Scientist: What is the target?

Colleague: It is ribosomal RNA small subunit methyltransferase D from a Gammaproteobacteria bacterium, possibly just one domain of the protein. Every structure and binding effect we discuss is computed, and none is measured.

Scientist: The target sequence is MWRHRKVSFPSHFNIRPSPDRVRETLFNWLQGDIAGRRCLEPFAGSGILSFEALSRGAALVTLSETVPEVVSSLKAEADKLGALASNYDIRLTDGYALLKAPPRLTDLVFLDPPFAEARFDELFELLSAEERYPAHLLVYVESAAALPEPSYASFGFEPIKQKQAGRVTFALFARCA

The starting design, a 63-residue minibinder, is MSEVSKLLAEIREVVKEIGDEKELPLYIMIYIYFRKEPDVEFAEEQLRKALKYFKEVLKKKQQ

Modelled complex:
């Protein structure tokens, strides 16, 4: 959520409104599937997807960020929301490292890397490892423009839901049967 | 390293040098928002404006 400005900024300094519609769409897709899930958000940012998942009954959310101040902000937000300490884990670590060593039985991943640094081939390769991620794994992706088709298809994932909102495409992936 | 990532890192360093905890929430908001902005050219433009703003704050504090 956009917070009050504390300092004078030029009035034309723009942050485009975060589309609440994207979050609503995702959790409509996950309706009936979110309770009890063990979620991973390796490029957490605000953590809003993980905190929404918790509010809807996710059993565990594990979040990572690489900036200490953002990690502190995430911990403060979890505290403010009254989240039970046993239901979340917020780590100062690289998201690729977290994906290589996820909590046991991680079965939902929110994959929203910084658009300029997204290496979707590597990300889907990491997620394809059945010794790390179960067969019922769901992967949520936000992508600028087009979905990273060669990446997901090459590693046995297919979109089961997708939608475009403005310049962002978002999709839910499952393993191919 | 992308230009967005370079600008965010540079802004962080200036905000740390300012040392005023009042600027930190603004930096965090900028980081969260712009690392995920799909319009890269728009993000770069806004981050350059933000960097200029923080450099002016630092300059005034050092006077």
């Amino acid at each position: 959520m956009w917070r009050h400005r504390k300092v004078s900024f030029p009035s034309h300094f723009n942050i485009r409104p975060s589309p609440d519609r994207v979050r609503e769409t995702l959790f409509n897709w996950l309706q009936g599937d979110i309770a009890g899930r063990r979620c991973l958000e390796p490029f957490a940012g605000s953590g809003i997807l993980s905190f929404e998942a918790l509010s809807r009954g996710a059993a565990l959310v594990t979040l990572s960020e690489t900036v200490p101040e953002v990690v502190s902000s995430l911990k403060a937000e979890a505290d403010k929301l009254g989240a039970l300490a046993s239901n979340y884990d917020i780590r100062l670590t690289d998201g690729y490292a977290l994906l290589k060593a996820p909590p046991r039985l991680t079965d939902l991943v929110f994959l929203d890397p910084p658009f300029a640094e997204a290496r979707f081939d590597e990300l889907f390769e990491l997620l394809s490892a059945e010794e790390r991620y179960p067969a019922h794994l769901l992967v949520y992706v936000e992508s600028a423009a087009a979905l990273p088709e060669p990446s997901y298809a090459s590693f046995g994932f297919e979109p089961i839901k997708q939608k475009q909102a403005g310049r962002v495409t978002f999709a839910l992936f499952a393993r191919c049967a | 390293m992308s230009e967005v990532s370079k600008l965010l890192a540079e802004i962080r360093e200036v905000v740390k040098e300012i040392g005023d905890e009042k600027e930190l929430p603004l930096y965090i908001m900028i980081y969260i928002y712009f690392r995920k902005e799909p319009d890269v050219e728009f993000a770069e433009e806004q981050l350059r404006k933000a960097l200029k703003y923080f450099k002016e704050v630092l300059k005034k504090k050092q006077q």

What is the site like?

Colleague: It is largely made of loops. The target's Val7, Phe9, Phe13 and Ile15 offer hydrophobic surface, Glu65, Glu69, Asp112 and Glu117 are acidic, and Arg16 and Arg167 are basic. The binder meets them with its three helices and the loop between the second and third.

Scientist: How does the mutant Y27R+R35Y+Y53I fare?

Colleague: The binder's Tyr27 rests on the target's Val67, and its Tyr53 has no lasting contact. Its Arg35 forms a salt bridge with Glu65, lies against Pro114 and hydrogen-bonds to the backbones of Phe43 and Phe115. The mutant scores far below the starting design, and the model cannot place it reliably. Tyrosine cannot supply the charge that pairs with Glu65, a plausible cause, though the other replacements may contribute.

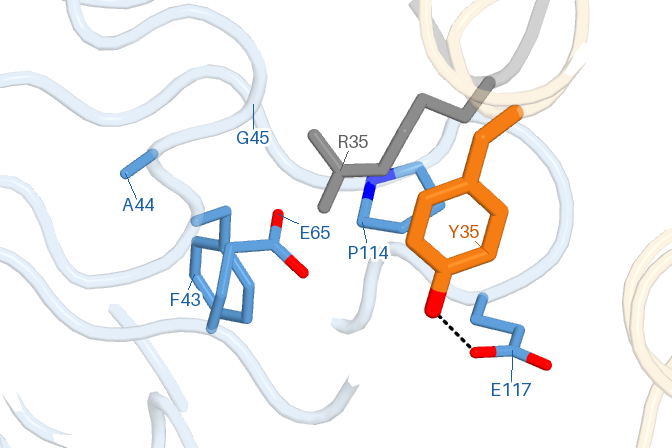
R35Y is shown near the target's Phe43, Glu65 and Pro114, with the old side chain gray, the new one orange and target residues blue. The close-ups each come from a single predicted structure, whose polar contacts are dashed; the text goes by what most predictions agree on, which may be fewer bonds.

Scientist: What about R12K alone?

Colleague: Arg12, in the binder's first helix, makes a salt bridge with the target's Glu69. With lysine there, the binder is far less likely to bind, by the model, and its position becomes uncertain. Both residues are positive, so charge alone appears insufficient. Arginine's longer reach and its flat guanidinium group, which can grip both oxygens of a carboxylate, may be what matters.

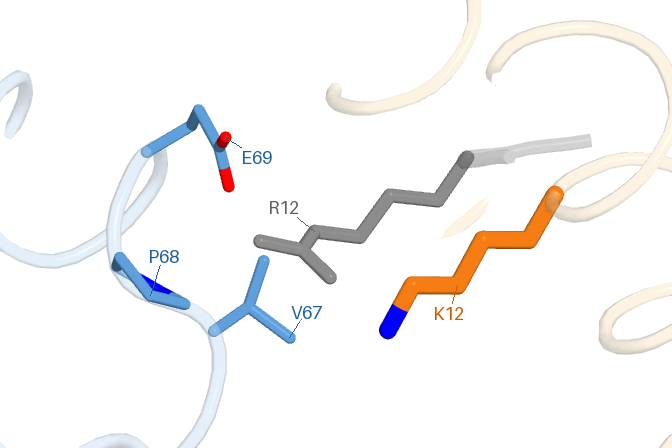
R12K is shown with the target's Val67, Pro68 and Glu69.

Scientist: And P38E+F42M?

Colleague: The binder's loop residue Pro38 nestles among the target's Phe115, Ala144, Arg167 and Val168, while Phe42 in the third helix lies against Asn14 and Arg16. The predicted effect is strongly negative, with no dependable arrangement of the complex. Glutamate brings charge to a mostly nonpolar niche and loses proline's rigidity, and methionine lacks a flat ring. Either could be responsible.

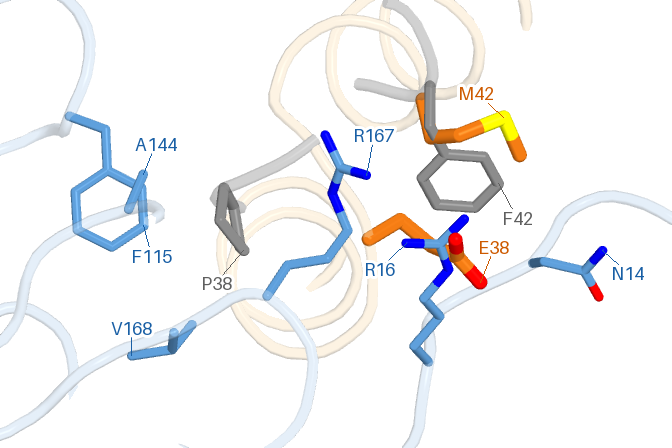
P38E+F42M is laid onto the earlier design's pose, beside the target's Asn14, Arg16, Phe115 and Val168.

Scientist: What does Y27M+I28Q do?

Colleague: These neighbors in the binder's second helix touch the target's Val67 and Glu69, respectively. The mutant comes out far behind in the prediction, and its placement is unresolved. Giving up an aromatic ring and a branched hydrophobic side chain together may spoil the fit against this part of the target.

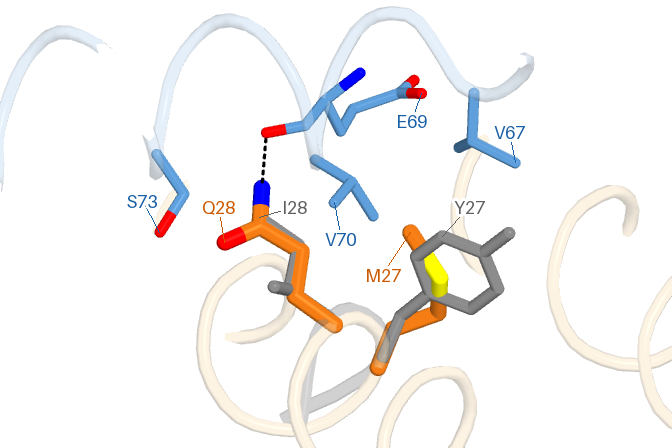
Y27M+I28Q is shown with the target's Val67, Glu69, Val70 and Ser73.

Scientist: How about M29V+R35N+Y53V?

Colleague: The binder's Met29 touches the target's Trp2, Arg35 pairs with Glu65, and Tyr53 has no stable partner. This combination is predicted to destabilize the complex severely, leaving no trustworthy contacts. Asparagine is short and neutral, so it cannot replace the salt bridge. Valine also reaches less far than methionine and favors helices less, so the cause remains open.

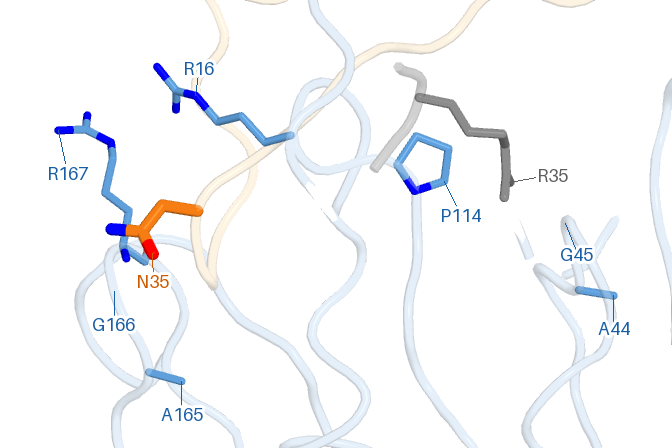
R35N is laid onto the earlier design's pose, near the target's Arg16, Gly45 and Pro114.

Scientist: What happens with R12F+Y53K?

Colleague: This replaces the binder's Arg12, partner of the target's Glu69, along with the unengaged Tyr53. It scores far below the starting design, and the model settles on no clear binding mode. Phenylalanine cannot form a salt bridge. Given the result with lysine at position 12, losing that arginine could be enough, although Y53K is not tested separately.

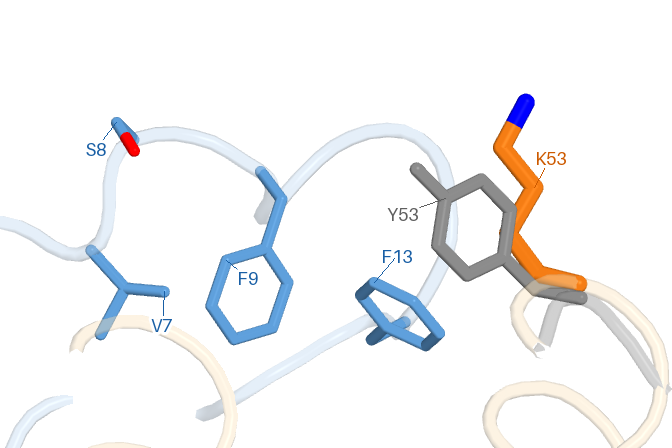
Y53K is shown near the target's Val7, Ser8, Phe9 and Phe13.

Scientist: And I32L+D39W+Q46L?

Colleague: The binder's Ile32 fits against the target's Gly45 and Ser46. Its Asp39 pairs with Arg16 and touches Arg167, and its Gln46 touches Phe13 and hydrogen-bonds to the backbone of Asn14. By the model, this mutant is much less likely to bind, and where it would sit is unclear. The new side chains can make neither that salt bridge nor that hydrogen bond, and leucine branches differently from isoleucine. Any of these could matter.

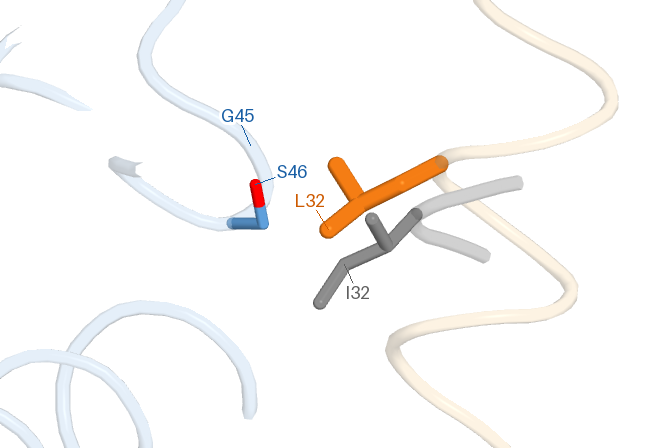
I32L is shown with the target's Gly45 and Ser46.

Scientist: What about K36E+F42D?

Colleague: Lys36 in the binder's loop forms a salt bridge with the target's Asp112, and Phe42 lies against Asn14 and Arg16. The mutant falls far behind in the prediction, with no reliable docking. Glutamate would face a like charge at Asp112, while aspartate removes a broad packing surface, so both replacements are suspects.

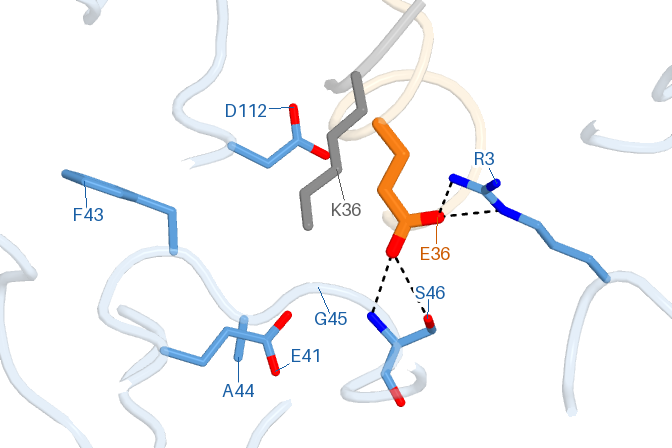
K36E is shown with the target's Glu41, Phe43, Ser46 and Asp112.

Scientist: What does I28T do on its own?

Colleague: The binder's Ile28 leans on the target's Glu69. The predicted effect of threonine is negative. It touches Val70 instead, and the hydrogen bonds from the binder's Tyr33 and Arg35 to the backbones of Arg16 and Phe43 disappear. A smaller, more polar side chain probably seats the helix differently, disturbing contacts farther along.

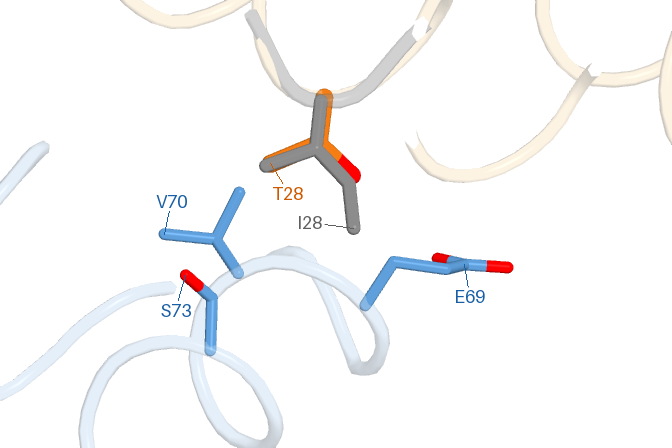
I28T is shown with the target's Glu69, Val70 and Ser73.

Scientist: How does P25I+I32A compare?

Colleague: The binder's Pro25 has no consistent target contact, while Ile32 sits on Gly45 and Ser46. The mutant scores below the starting design. Ile25 finds no partner either, and Ala32 only grazes the target's Trp2 and Ser46. Alanine probably leaves a gap over these small target residues, though losing the proline could also affect the helix.

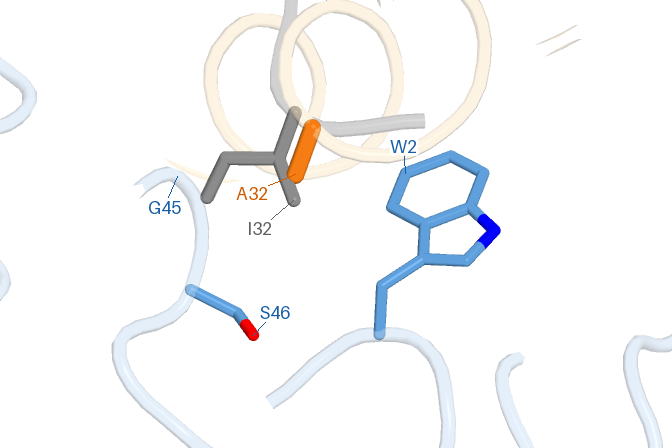
I32A is shown with the target's Trp2, Gly45 and Ser46.

Scientist: And E23M+I30V?

Colleague: Both are in the binder's second helix, where Glu23 has no regular target contact and Ile30 touches Phe9 and Phe13. The mutant comes out ahead in the prediction and becomes the best design so far, so both replacements carry forward. Met23 remains unengaged, Val30 keeps only Phe13, and the binder's Tyr33 loses its hydrogen bond and packing with Arg16. These contacts do not explain the gain, and neither replacement can be credited alone.

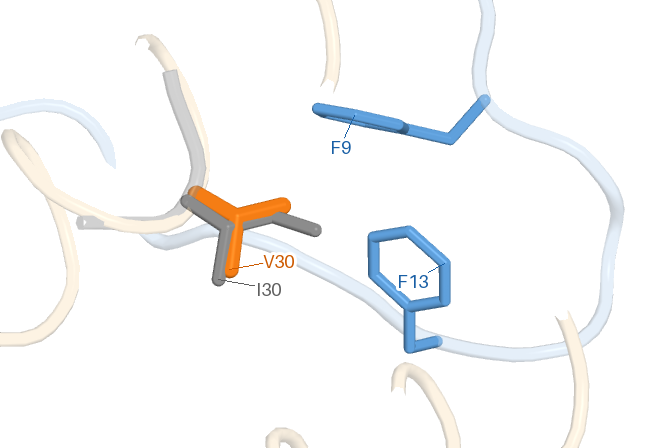
I30V is shown with the target's Phe9 and Phe13.

Scientist: What does K16A do to that design?

Colleague: Lys16, in the binder's first helix, only brushes the target's Glu69. Alanine there is predicted to destabilize the complex relative to the best design so far, and it makes no lasting contact. Charges attract at a distance, so even a loosely placed lysine may help beside this glutamate.

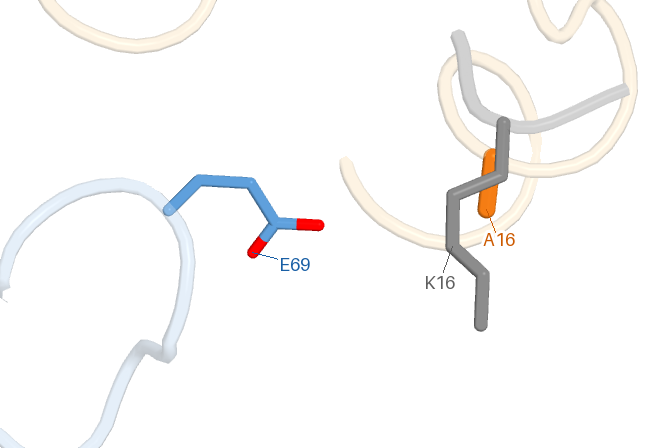
K16A is shown with the target's Glu69.

Scientist: What about F34I?

Colleague: Phe34, at the end of the binder's second helix, lies against the target's Ile15. This mutant is more likely to bind, by the model, and takes over as the best design so far. Ile34 still touches Ile15. The binder's Val30 now reaches Phe9 and Ile15, and its Val40 reaches Ala116, although Asp39 loses its salt bridge with Arg16. Removing the bulky ring may let the surrounding surfaces settle closer.

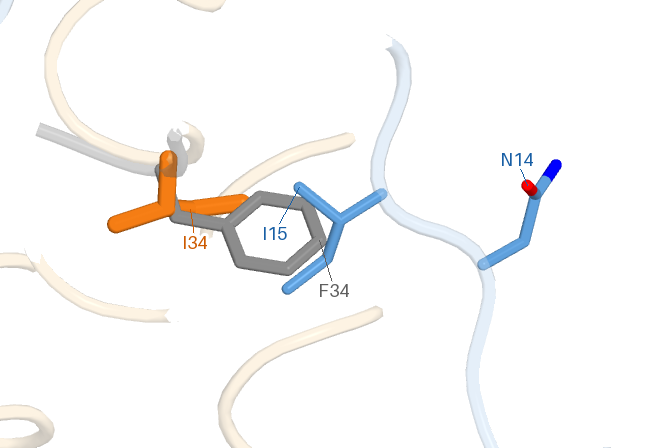
F34I is shown with the target's Asn14 and Ile15.

Scientist: How does Y27R+Y53E fare from there?

Colleague: The binder's Tyr27 rests on the target's Val67, and by this stage Tyr53 lies against Pro10, His12 and Phe13. The mutant scores far below the best design so far and cannot be positioned with confidence. Both replacements put a charge where an aromatic ring covered largely nonpolar surface, which is probably costly, though their shares are unknown.

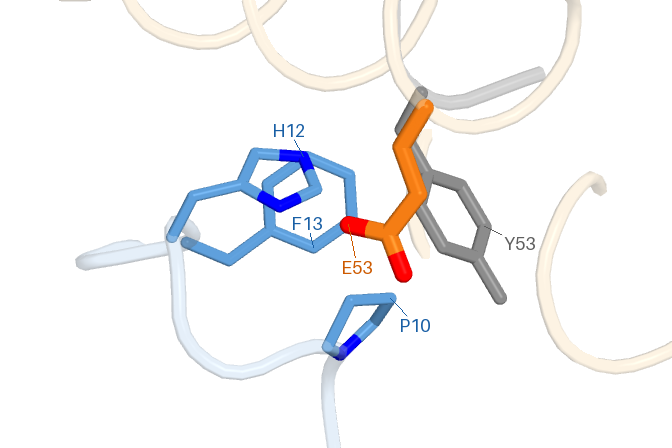
Y53E is shown with the target's Pro10, His12 and Phe13.

Scientist: And R12F+R35Y+A50F?

Colleague: The binder's Arg12 pairs with the target's Glu69, its Arg35 pairs with Glu65 and contacts Pro114 and Phe115, and its Ala50 sits against Phe13. The predicted effect is strongly negative, and no well-defined complex emerges. Neither aromatic replacement for arginine can keep a salt bridge, and a large ring at position 50 may also crowd Phe13.

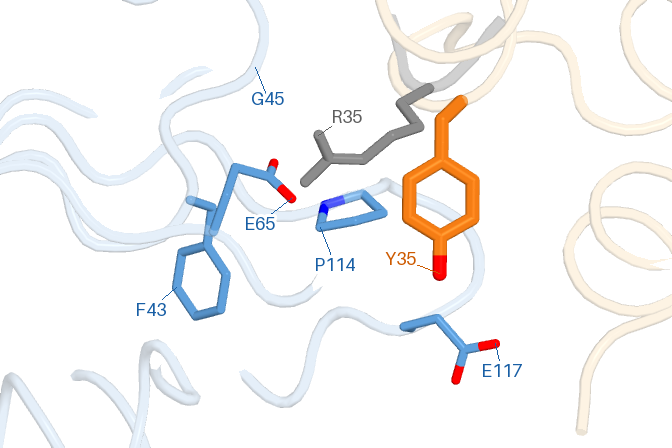
R35Y is shown with the target's Phe43, Glu65, Pro114 and Glu117.

Scientist: What happens with L24E+I34G+E37P?

Colleague: The binder's Leu24 touches the target's Glu69, Ile34 touches Ile15, and Glu37 in the loop forms salt bridges with Arg16 and Arg167. The combination is predicted to stabilize the complex, making it the best design so far.

Glu24 still touches Glu69 despite their like charges, Gly34 just skims Ile15, and Pro37 only grazes Phe115. Elsewhere, the binder's Pro25 gains Trp2, and Met29 gains Ile15 and Arg16 while leaving Val7. Leu26 and Val30 lose Phe9. Glycine and proline may reshape the turn out of the helix and let it repack, but the contacts give no clear explanation, and no replacement is isolated.

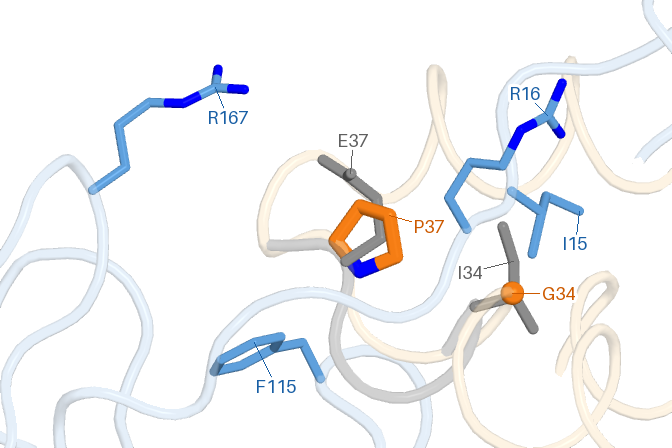
E37P and I34G are shown with the target's Ile15, Arg16, Phe115 and Arg167.

Scientist: Which design is best overall?

Colleague: That last mutant, which carries E23M+L24E+I30V+F34G+E37P relative to the start. It comes out far ahead of the starting design in the prediction, with a confidently modelled interface. Its sequence is MSEVSKLLAEIREVVKEIGDEKMEPLYIMVYIYGRKPPDVEFAEEQLRKALKYFKEVLKKKQQ

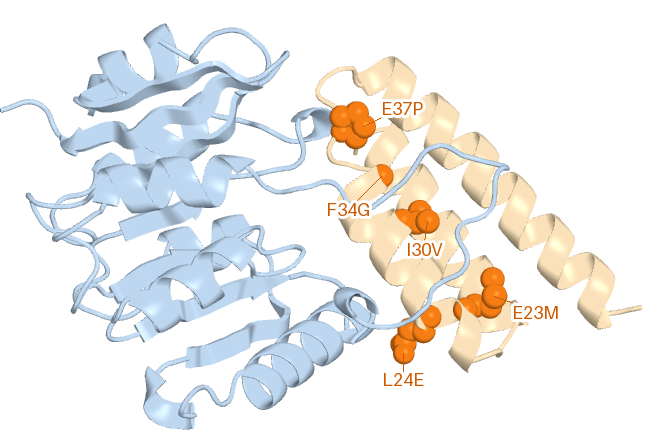
The final complex is shown with the target pale blue, the binder pale orange and the side chains that differ from the start as orange spheres.

Scientist: So what does this target want from a binder?

Colleague: The predictions favor positive side chains facing its acidic residues. The clearest case is the binder's Arg12 at the target's Glu69, where even lysine falls short, with Lys16 helping nearby. Arg35 at Glu65 and Lys36 at Asp112 and Glu142 fit the same pattern, though they change only alongside other positions.

They also favor close packing, with the binder's Ile28 against Trp2 and Glu69, Ile32 over Gly45 and Ser46, and Pro38 in the niche by Phe115. The final model keeps aromatic rings at Tyr27, against Val67, and Tyr53, against Pro10, His12 and Phe13, while Gln46 hydrogen-bonds to the backbone of Asn14. Apart from Ile28, these rest on combined replacements or modelled contacts. At position 34, something smaller than phenylalanine is favored, and the salt bridges of Glu37 appear dispensable in the final combination.

The predictions argue against removing or reversing those positive charges, shrinking the isoleucines at 28 and 32, or putting charged side chains in place of Tyr27, Pro38 and Tyr53.